Client: A histidine sits at the edge of a largely nonpolar patch on my target, the HTH-type transcriptional repressor AseR from Bacillales.

The target sequence is: MFSYSNAEQILKAMGEETRLKIISYLTRDSFCVCELVELLQMSQPSISQHLKRLREVDIVLEERRGKWSFYSLNKKHEFYTLILHLVSMLPAKEENIQSLVVEGKRVLCE

My starting minibinder is: GEEEEEEEEKKKIYEISLEIAAPLMYIAMKIAKQIEELKEKGGSKEEIEKLEKLLKIIILLIFYLYEFAKQLKEMM

Co-folded model of the target and the binder:
């Protein structure tokens, strides 16, 4: 039997509008915090705190790339497939990922 | 006092709402896995669509329960 406490923690982590938006972007690619700041138009401390909450339940992974940390969805998470279905059912929102690209390169995090 | 007992009752309702949502999370996870398995096997499009509709309903129920619980907690 699966852990109900773990499922509750996962639900609490995802049950916030900003964190759902972060997860939605991370289904498309990995991003550094500066890119998420630009995409979400929120302060860096706020984005970092939300990422910490998602990391605490293993939904999001962090990888250092030089001086920057990049964040991605944990594809090995037991709820990964459910998370993908959940995100696909959310209302469509504006995608500004191309705004991060200048001449074929993402420039905010080198 | 009576006000403290009302807050304790709201706390109990909050906890029960999350206890209902947690097993639904696992049911939804199993349905999501079955959908992906059927897609990989080339399963019936009709059955996949039925399961996707069911999954959507369960996901909505989970988040309505969670939103209900959040509103109760904010009133406490």
């Amino acid at each position: 039997m699966f852990s109900y406490s773990n499922a509750e923690q996962i639900l609490k982590a995802m049950g916030e509008e900003t964190r759902l938006k972060i997860i939605s972007y991370l289904t498309r690619d990995s991003f550094c915090v500066c890119e998420l700041v630009e995409l979400l138009q929120m302060s860096q401390p706020s984005i970092s705190q939300h990422l910490k909450r998602l990391r605490e339940v293993d939904i999001v992974l962090e990888e250092r790339r030089g001086k920057w940390s990049f964040y991605s969805l944990n594809k090995k998470h037991e709820f990964y497939t459910l998370i993908l279905h959940l995100v696909s059912m959310l209302p469509a929102k504006e995608e500004n990922i191309q705004s991060l690209v200048v001449e074929g390169k993402r420039v905010l995090c080198e | 006092g009576e006000e403290e007992e009302e807050e304790e009752e709201k706390k109990k309702i909050y906890e029960i709402s999350l206890e209902i949502a947690a097993p639904l999370m696992y049911i939804a996870m199993k349905i999501a896995k079955q959908i992906e398995e059927l897609k990989e096997k080339g399963g019936s499009k009709e059955e996949i669509e039925k399961l996707e509709k069911l999954l959507k309903i369960i996901i909505l129920l989970i988040f309505y329960l969670y939103e209900f619980a959040k509103q109760l907690k904010e009133m406490m």

Consultant: That is target His85. Two binder helices cover it and the patch, which includes target Leu11, Phe79, Leu82 and Leu86. All structures and binding outcomes here are computed predictions, not measurements.

Client: Binder Ile62 rests against target Leu11. Which direction does affinity move with I62T?

Consultant: Upward, in the prediction, so this becomes the incumbent, the best design so far. Thr62 still touches Leu11. Elsewhere, binder Met25 gains target Ala7 and Met14, while binder Tyr26 loses a hydrogen bond to the backbone of target Ser3. The smaller side chain may let the helices settle differently.

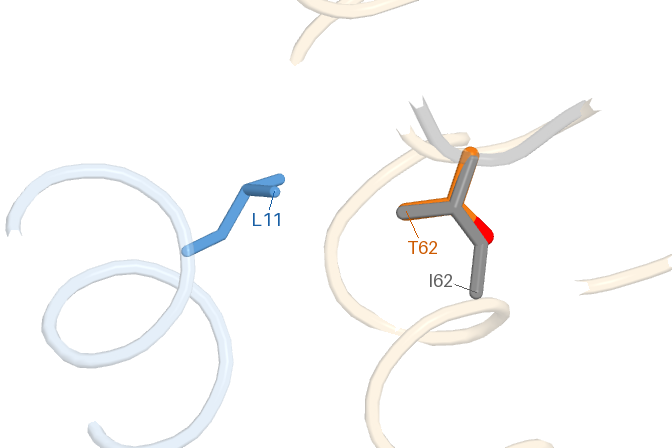
I62T beside target Leu11, with the old side chain gray, the new one orange and target residues blue. The close-ups each come from a single predicted structure, whose polar contacts are dashed; a bond that most other predictions lack is treated as absent in the text.

Client: Binder Leu55 lies against target His85. Before I order L55M, does it hurt binding?

Consultant: Yes, predicted binding suffers badly, so Leu55 stays. No reliable bound arrangement emerges. Methionine is also nonpolar, but its flexible chain may support the histidine less well than branched leucine.

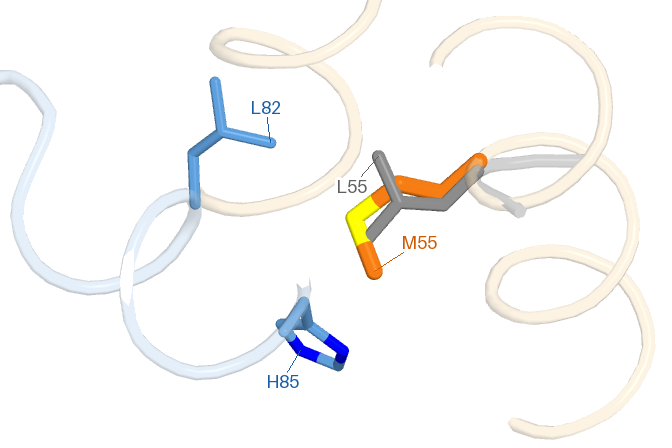
L55M laid onto the earlier design's pose, with target Leu82 and His85.

Client: Binder Met25 touches target Ala7, Leu11, Met14, Phe79 and Leu82, and binder Tyr66 meets target Leu11, Lys12 and Gly15. If M25F/Y66F were made, would binding suffer?

Consultant: No, it is predicted to improve, and both changes carry forward. Phe25 trades Ala7 for target Ile10, while Phe66 keeps the tyrosine's partners. A rigid ring plausibly fills the nonpolar hollow around position 25 better, though neither change can take the credit alone.

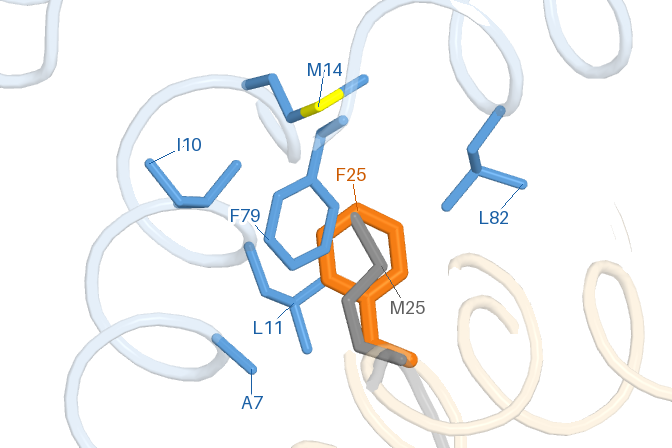
M25F among target Ala7, Ile10, Leu11, Met14, Phe79 and Leu82.

Client: Binder Phe25 now sits among target Ile10, Leu11, Met14, Phe79 and Leu82. What's the likely effect of F25W?

Consultant: A large predicted loss, so the incumbent stands. Trp25 keeps those partners except Ile10, and binder Lys33 parts from target Glu78. The double ring may be too bulky to seat without shifting the helix.

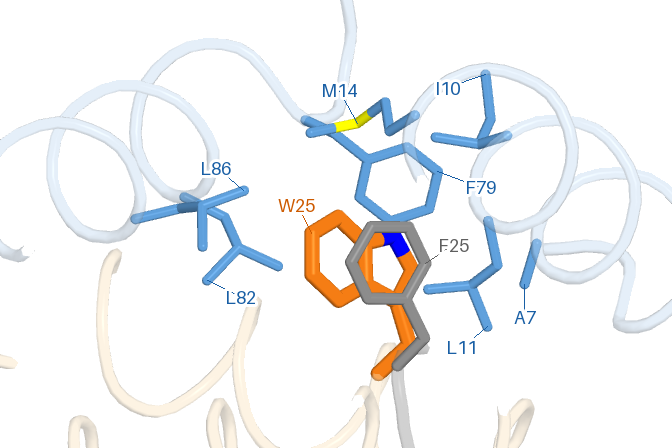
F25W with surrounding target residues, including Ile10, Leu11, Phe79 and Leu82.

Client: Binder Ala32 touches target Thr81 and Leu82, while binder Phe68 has no steady target contact. After A32T/F68K, does binding go down?

Consultant: Yes, modelled binding drops sharply, and neither change is kept. Thr32 has the same partners as alanine, and Lys68 makes no steady contact either. Threonine could crowd the interface, or lysine could disturb the binder's own packing; this design cannot separate the two.

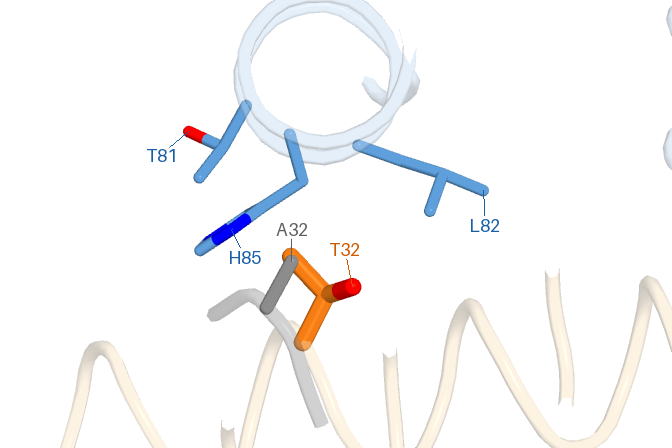
A32T next to target Thr81, Leu82 and His85.

Client: Binder Ala22 touches target Glu8, binder Phe66 covers target Leu11, Lys12 and Gly15, and binder Leu72 lacks a steady target partner. Which way does affinity move with A22V/F66Y/L72I?

Consultant: Upward, as computed, making this the incumbent. Val22 reaches target Tyr4 and Ala7 as well as Glu8. The restored Tyr66 keeps the same neighbours, and Ile72 stays off the interface. Valine filling spare room is a reasonable explanation, but it is not isolated here.

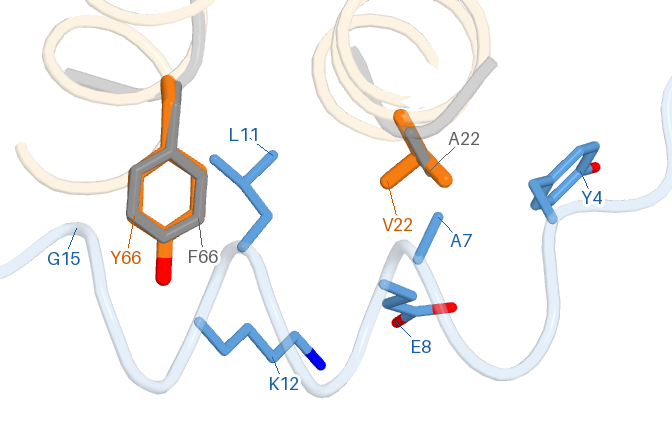
F66Y and A22V with target Tyr4, Ala7, Glu8, Leu11, Lys12 and Gly15.

Client: Binder Ala32 still faces target Thr81 and Leu82. Before A32T alone goes on the order sheet, does it hurt?

Consultant: Yes, predicted binding suffers greatly, so Ala32 stays. Thr32 keeps both partners, but binder Ala28 loses Leu82 and binder Phe25 loses target Phe79. The branched side chain probably wedges apart a close approach, which could also account for the earlier result with A32T/F68K.

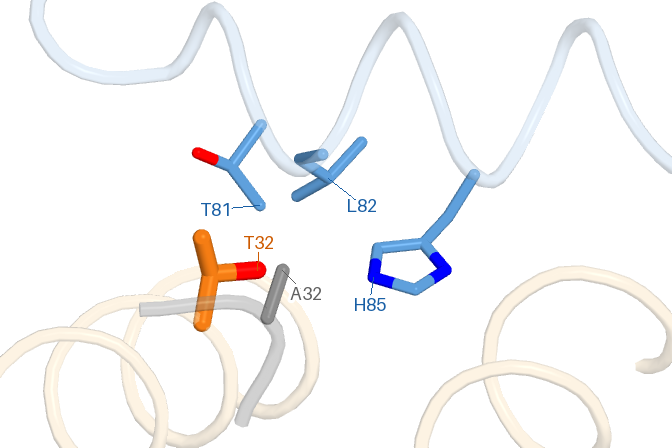
A32T as a single change, with target Thr81, Leu82 and His85.

Client: Binder Glu52 touches target His85, binder Phe63 meets target Leu11 and Leu86, and binder Tyr66 covers target Leu11, Lys12 and Gly15. Would binding suffer with E52Q/F63Y/Y66D?

Consultant: Yes, severely in the prediction, and the incumbent remains. The binder adopts a different pose, with Tyr63 on target Phe2, Asp66 on target Leu82 and Gln52 without a steady partner. Adding a hydroxyl and a charge to the face that covered Leu11 may make it costly to bury.

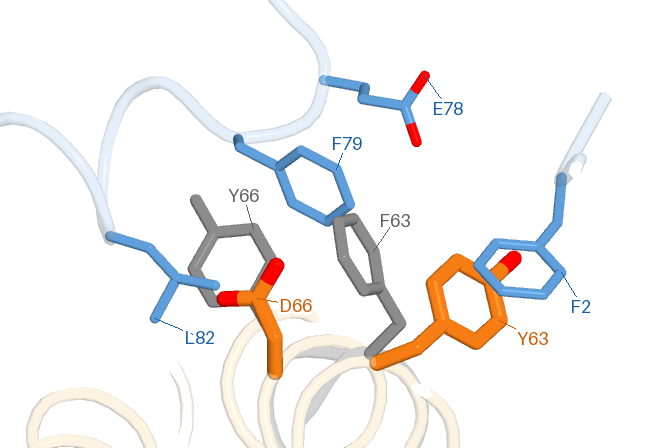
Y66D and F63Y, with the old binder laid onto the new pose, near target Phe2, Glu78, Phe79 and Leu82.

Client: Binder Pro23 leans on target Tyr4. What's the likely effect of P23R?

Consultant: A predicted gain, and Arg23 joins the incumbent. It still touches Tyr4, while binder Phe25 picks up target Met14 again. Proline lacks the backbone hydrogen that a helix uses for bonding, so its removal may matter more than the new charge.

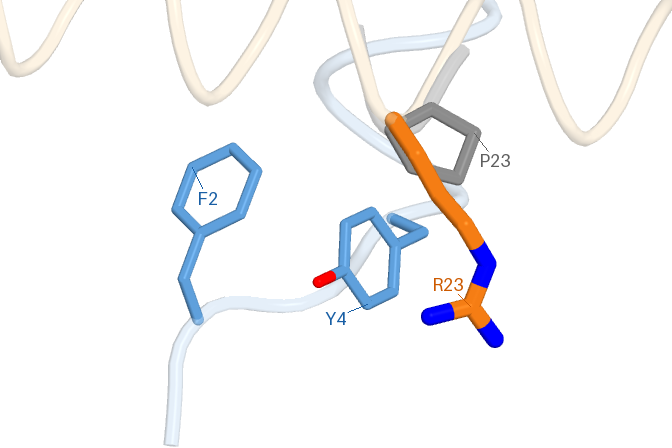
P23R beside target Phe2 and Tyr4.

Client: Binder Leu55 meets target His85, binder Lys56 meets target Met89, and binder Phe63 spans target Leu11 and Leu86. Does binding go down after L55F/K56R/F63Q?

Consultant: Yes, computed binding falls steeply, so these are dropped. With no dependable pose, there are no new contacts to read. Glutamine may cover the two leucines poorly, and phenylalanine may crowd the histidine, but the blame cannot be assigned.

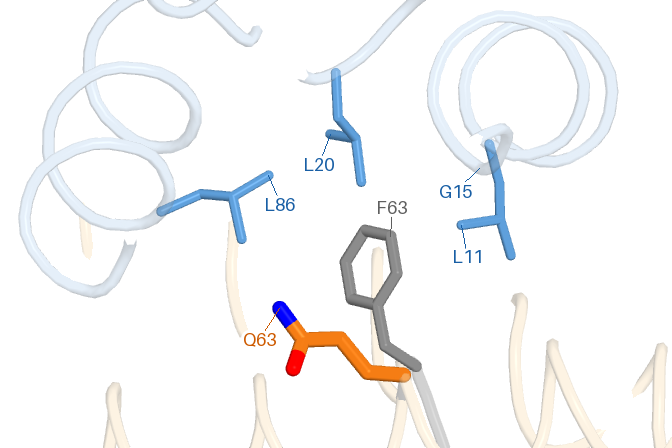
F63Q laid onto the earlier design's pose, with target Leu11, Gly15, Leu20 and Leu86.

Client: Binder Met29 lies along target Glu78 and Phe79. Which direction does affinity take with M29I?

Consultant: Far downward, by prediction, so Met29 stays. The binder can no longer be placed with confidence. Isoleucine branches next to the backbone and reaches less far, which may not suit a spot occupied by a long, slender chain.

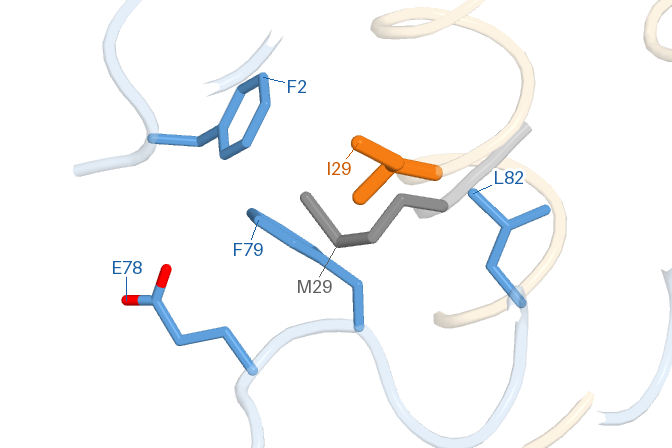
M29I with target Phe2, Glu78, Phe79 and Leu82.

Client: Besides Met29 on target Glu78 and Phe79, binder Glu36 grazes target Thr81 and binder Leu60 touches target Met89. Before I order M29Q/E36L/L60Y, does it hurt?

Consultant: Yes, predicted binding suffers, and the incumbent holds. Gln29 touches target Phe2 and Phe79 and hydrogen-bonds to the backbone of Glu78. Leu36 only brushes Thr81, Tyr60 hardly reaches Met89, and binder Phe25 loses target Met14. The new hydrogen bond apparently fails to repay the lost nonpolar packing, though no single change can be blamed.

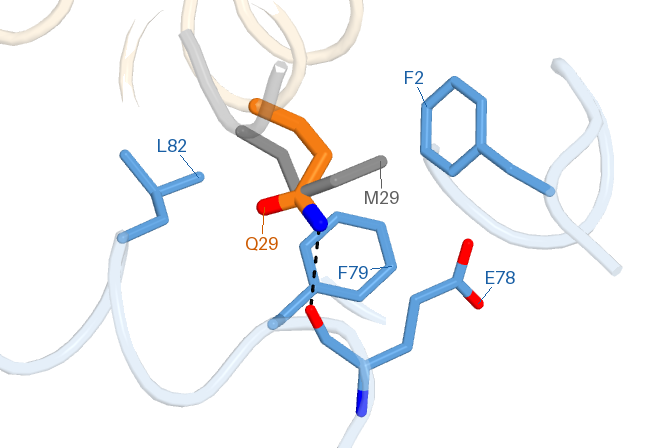
M29Q with target Phe2, Glu78, Phe79 and Leu82.

Client: Binder Ala28 sits against target Leu82. If A28S were made, would binding suffer?

Consultant: No, it is expected to hold about steady, and the incumbent keeps alanine. Ser28 touches the same leucine. Serine is probably small enough to fit, with little for its hydroxyl to add.

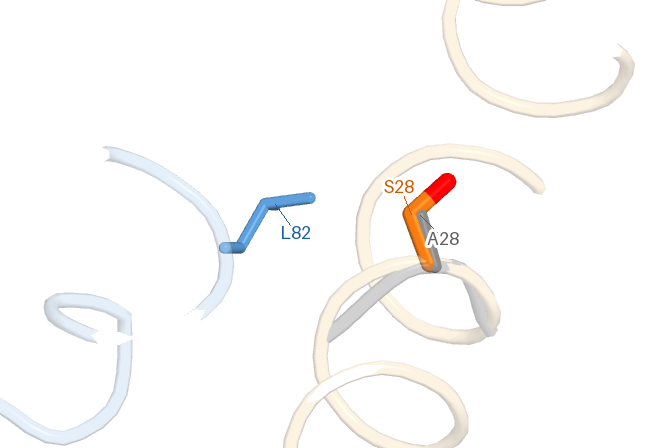
A28S against target Leu82.

Client: Binder Ile35 flanks target His85. What's the likely effect of I35L?

Consultant: No real change in predicted binding, so Ile35 stays. Leu35 maintains the histidine contact, suggesting that either shape serves when size and nonpolar character are preserved.

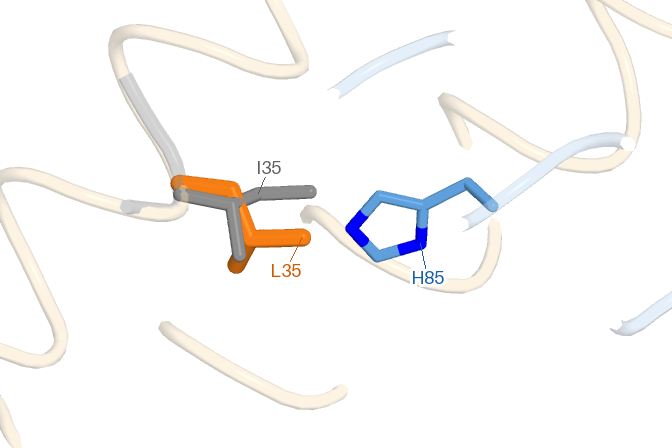
I35L beside target His85.

Client: Binder Phe25 nestles among target Ile10, Leu11, Met14, Phe79 and Leu82. After F25L, does binding go down?

Consultant: Yes, predicted binding declines, so Phe25 stays. Leu25 keeps those partners except Met14, which binder Phe63 now touches, and binder Thr62 loses target Leu11. Leucine has suitable chemistry but probably underfills a hollow that tryptophan overfills.

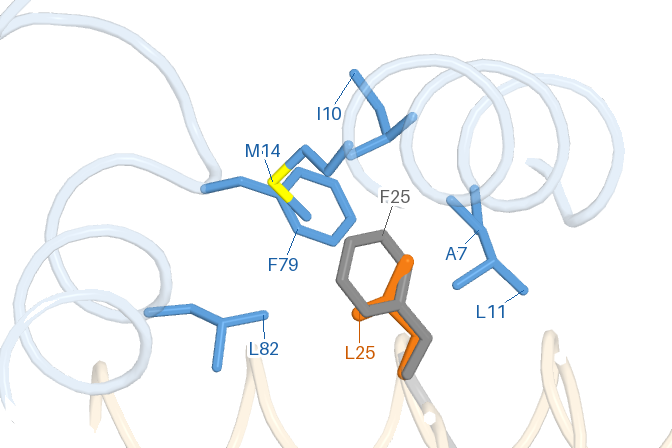
F25L among target Ala7, Ile10, Leu11, Met14, Phe79 and Leu82.

Client: Returning to binder Ile35 on target His85, which direction does affinity move with I35N?

Consultant: Far downward, as modelled, and the change is discarded. No trustworthy pose results. Since leucine is tolerated and asparagine has a similar shape, polarity is the likely problem: this position seems to need hydrocarbon against the histidine ring.

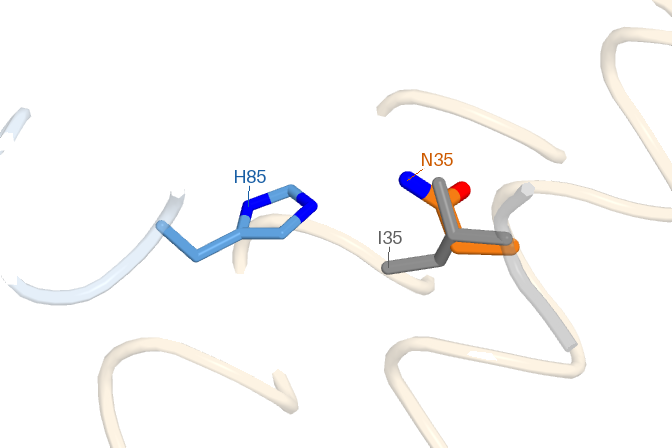
I35N laid onto the earlier design's pose, with target His85.

Client: Binder Leu18 touches target Lys12, binder Phe25 fills the hollow by target Leu11 and Phe79, and binder Glu52 only skims target His85. Before I order L18D/F25Y/E52G, does it hurt?

Consultant: Yes, predicted binding suffers heavily, and the incumbent stands. The binder's placement is too uncertain for contacts to explain why. Tyrosine could bury an unpaired hydroxyl in the nonpolar hollow, while aspartate and glycine both tend to weaken helices; any of them might contribute.

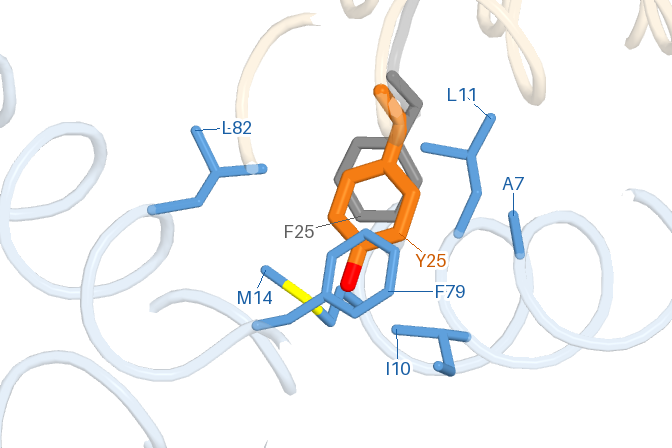
F25Y laid onto the earlier design's pose, with target Ala7, Ile10, Leu11, Met14, Phe79 and Leu82.

Client: Binder Phe25 occupies that same hollow, and binder Lys33 rests on target Glu78. If F25R/K33R were made, would binding suffer?

Consultant: Yes, computed binding would fall a long way, so neither change is kept. No convincing complex emerges. K33R preserves the positive charge beside the glutamate, so forcing a charged Arg25 among nonpolar residues is the likelier cause, although the two are not separated.

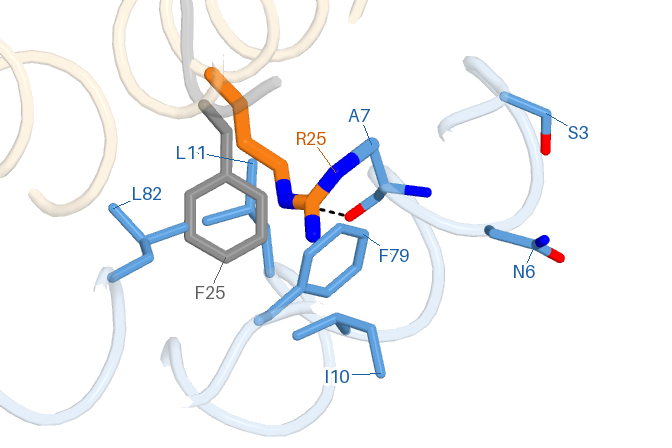
F25R with nearby target residues, including Ala7, Ile10, Leu11, Phe79 and Leu82.

Client: Which design comes out best overall?

Consultant: The incumbent established by P23R, which differs from the start by A22V/P23R/M25F/I62T/L72I. Its predicted binding is far better than the starting design's, and its interface is modelled with confidence.

Its sequence is: GEEEEEEEEKKKIYEISLEIAVRLFYIAMKIAKQIEELKEKGGSKEEIEKLEKLLKIIILLTFYLYEFAKQIKEMM

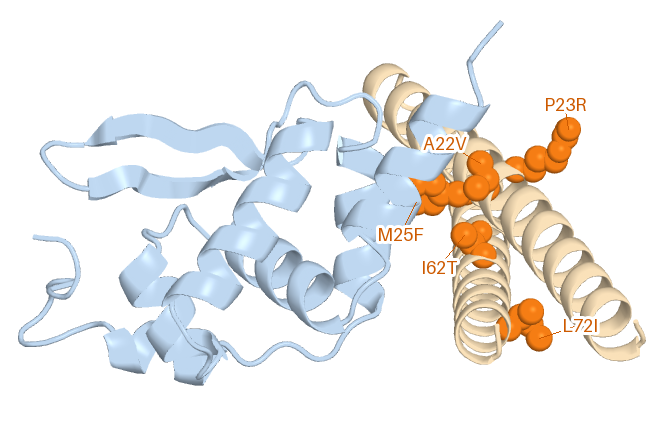
The whole final complex, with the target pale blue, the binder pale orange and side chains that differ from the start as orange spheres.

Client: So what does this target want from a binder?

Consultant: The predictions favor a closely fitted nonpolar face centred on binder Phe25, among target Ile10, Leu11, Met14, Phe79 and Leu82. Leucine seems too small there and tryptophan too large. Along the same binder helix, they favor slender Met29 against target Phe79 and small residues facing target Leu82: alanine at 32, and alanine or serine at 28. Near target Tyr4, arginine beats proline at binder position 23, and Val22 adds contacts, though its own benefit is not isolated.

Against target His85, they favor leucine at binder position 55 and isoleucine or leucine at 35. On the second helix, binder Ile59 bridges target Leu82, His85, Leu86 and Met89, but is never varied. Binder Thr62, Phe63 and an aromatic ring at 66 cover target Leu11.

The single changes to avoid, by these predictions, also include branching next to the backbone at binder positions 29 and 32, methionine at 55 and asparagine at 35. Polar or charged replacements at 25 and 63, and aspartate at 66, appear only in combinations, but every one of those designs is predicted to bind far worse.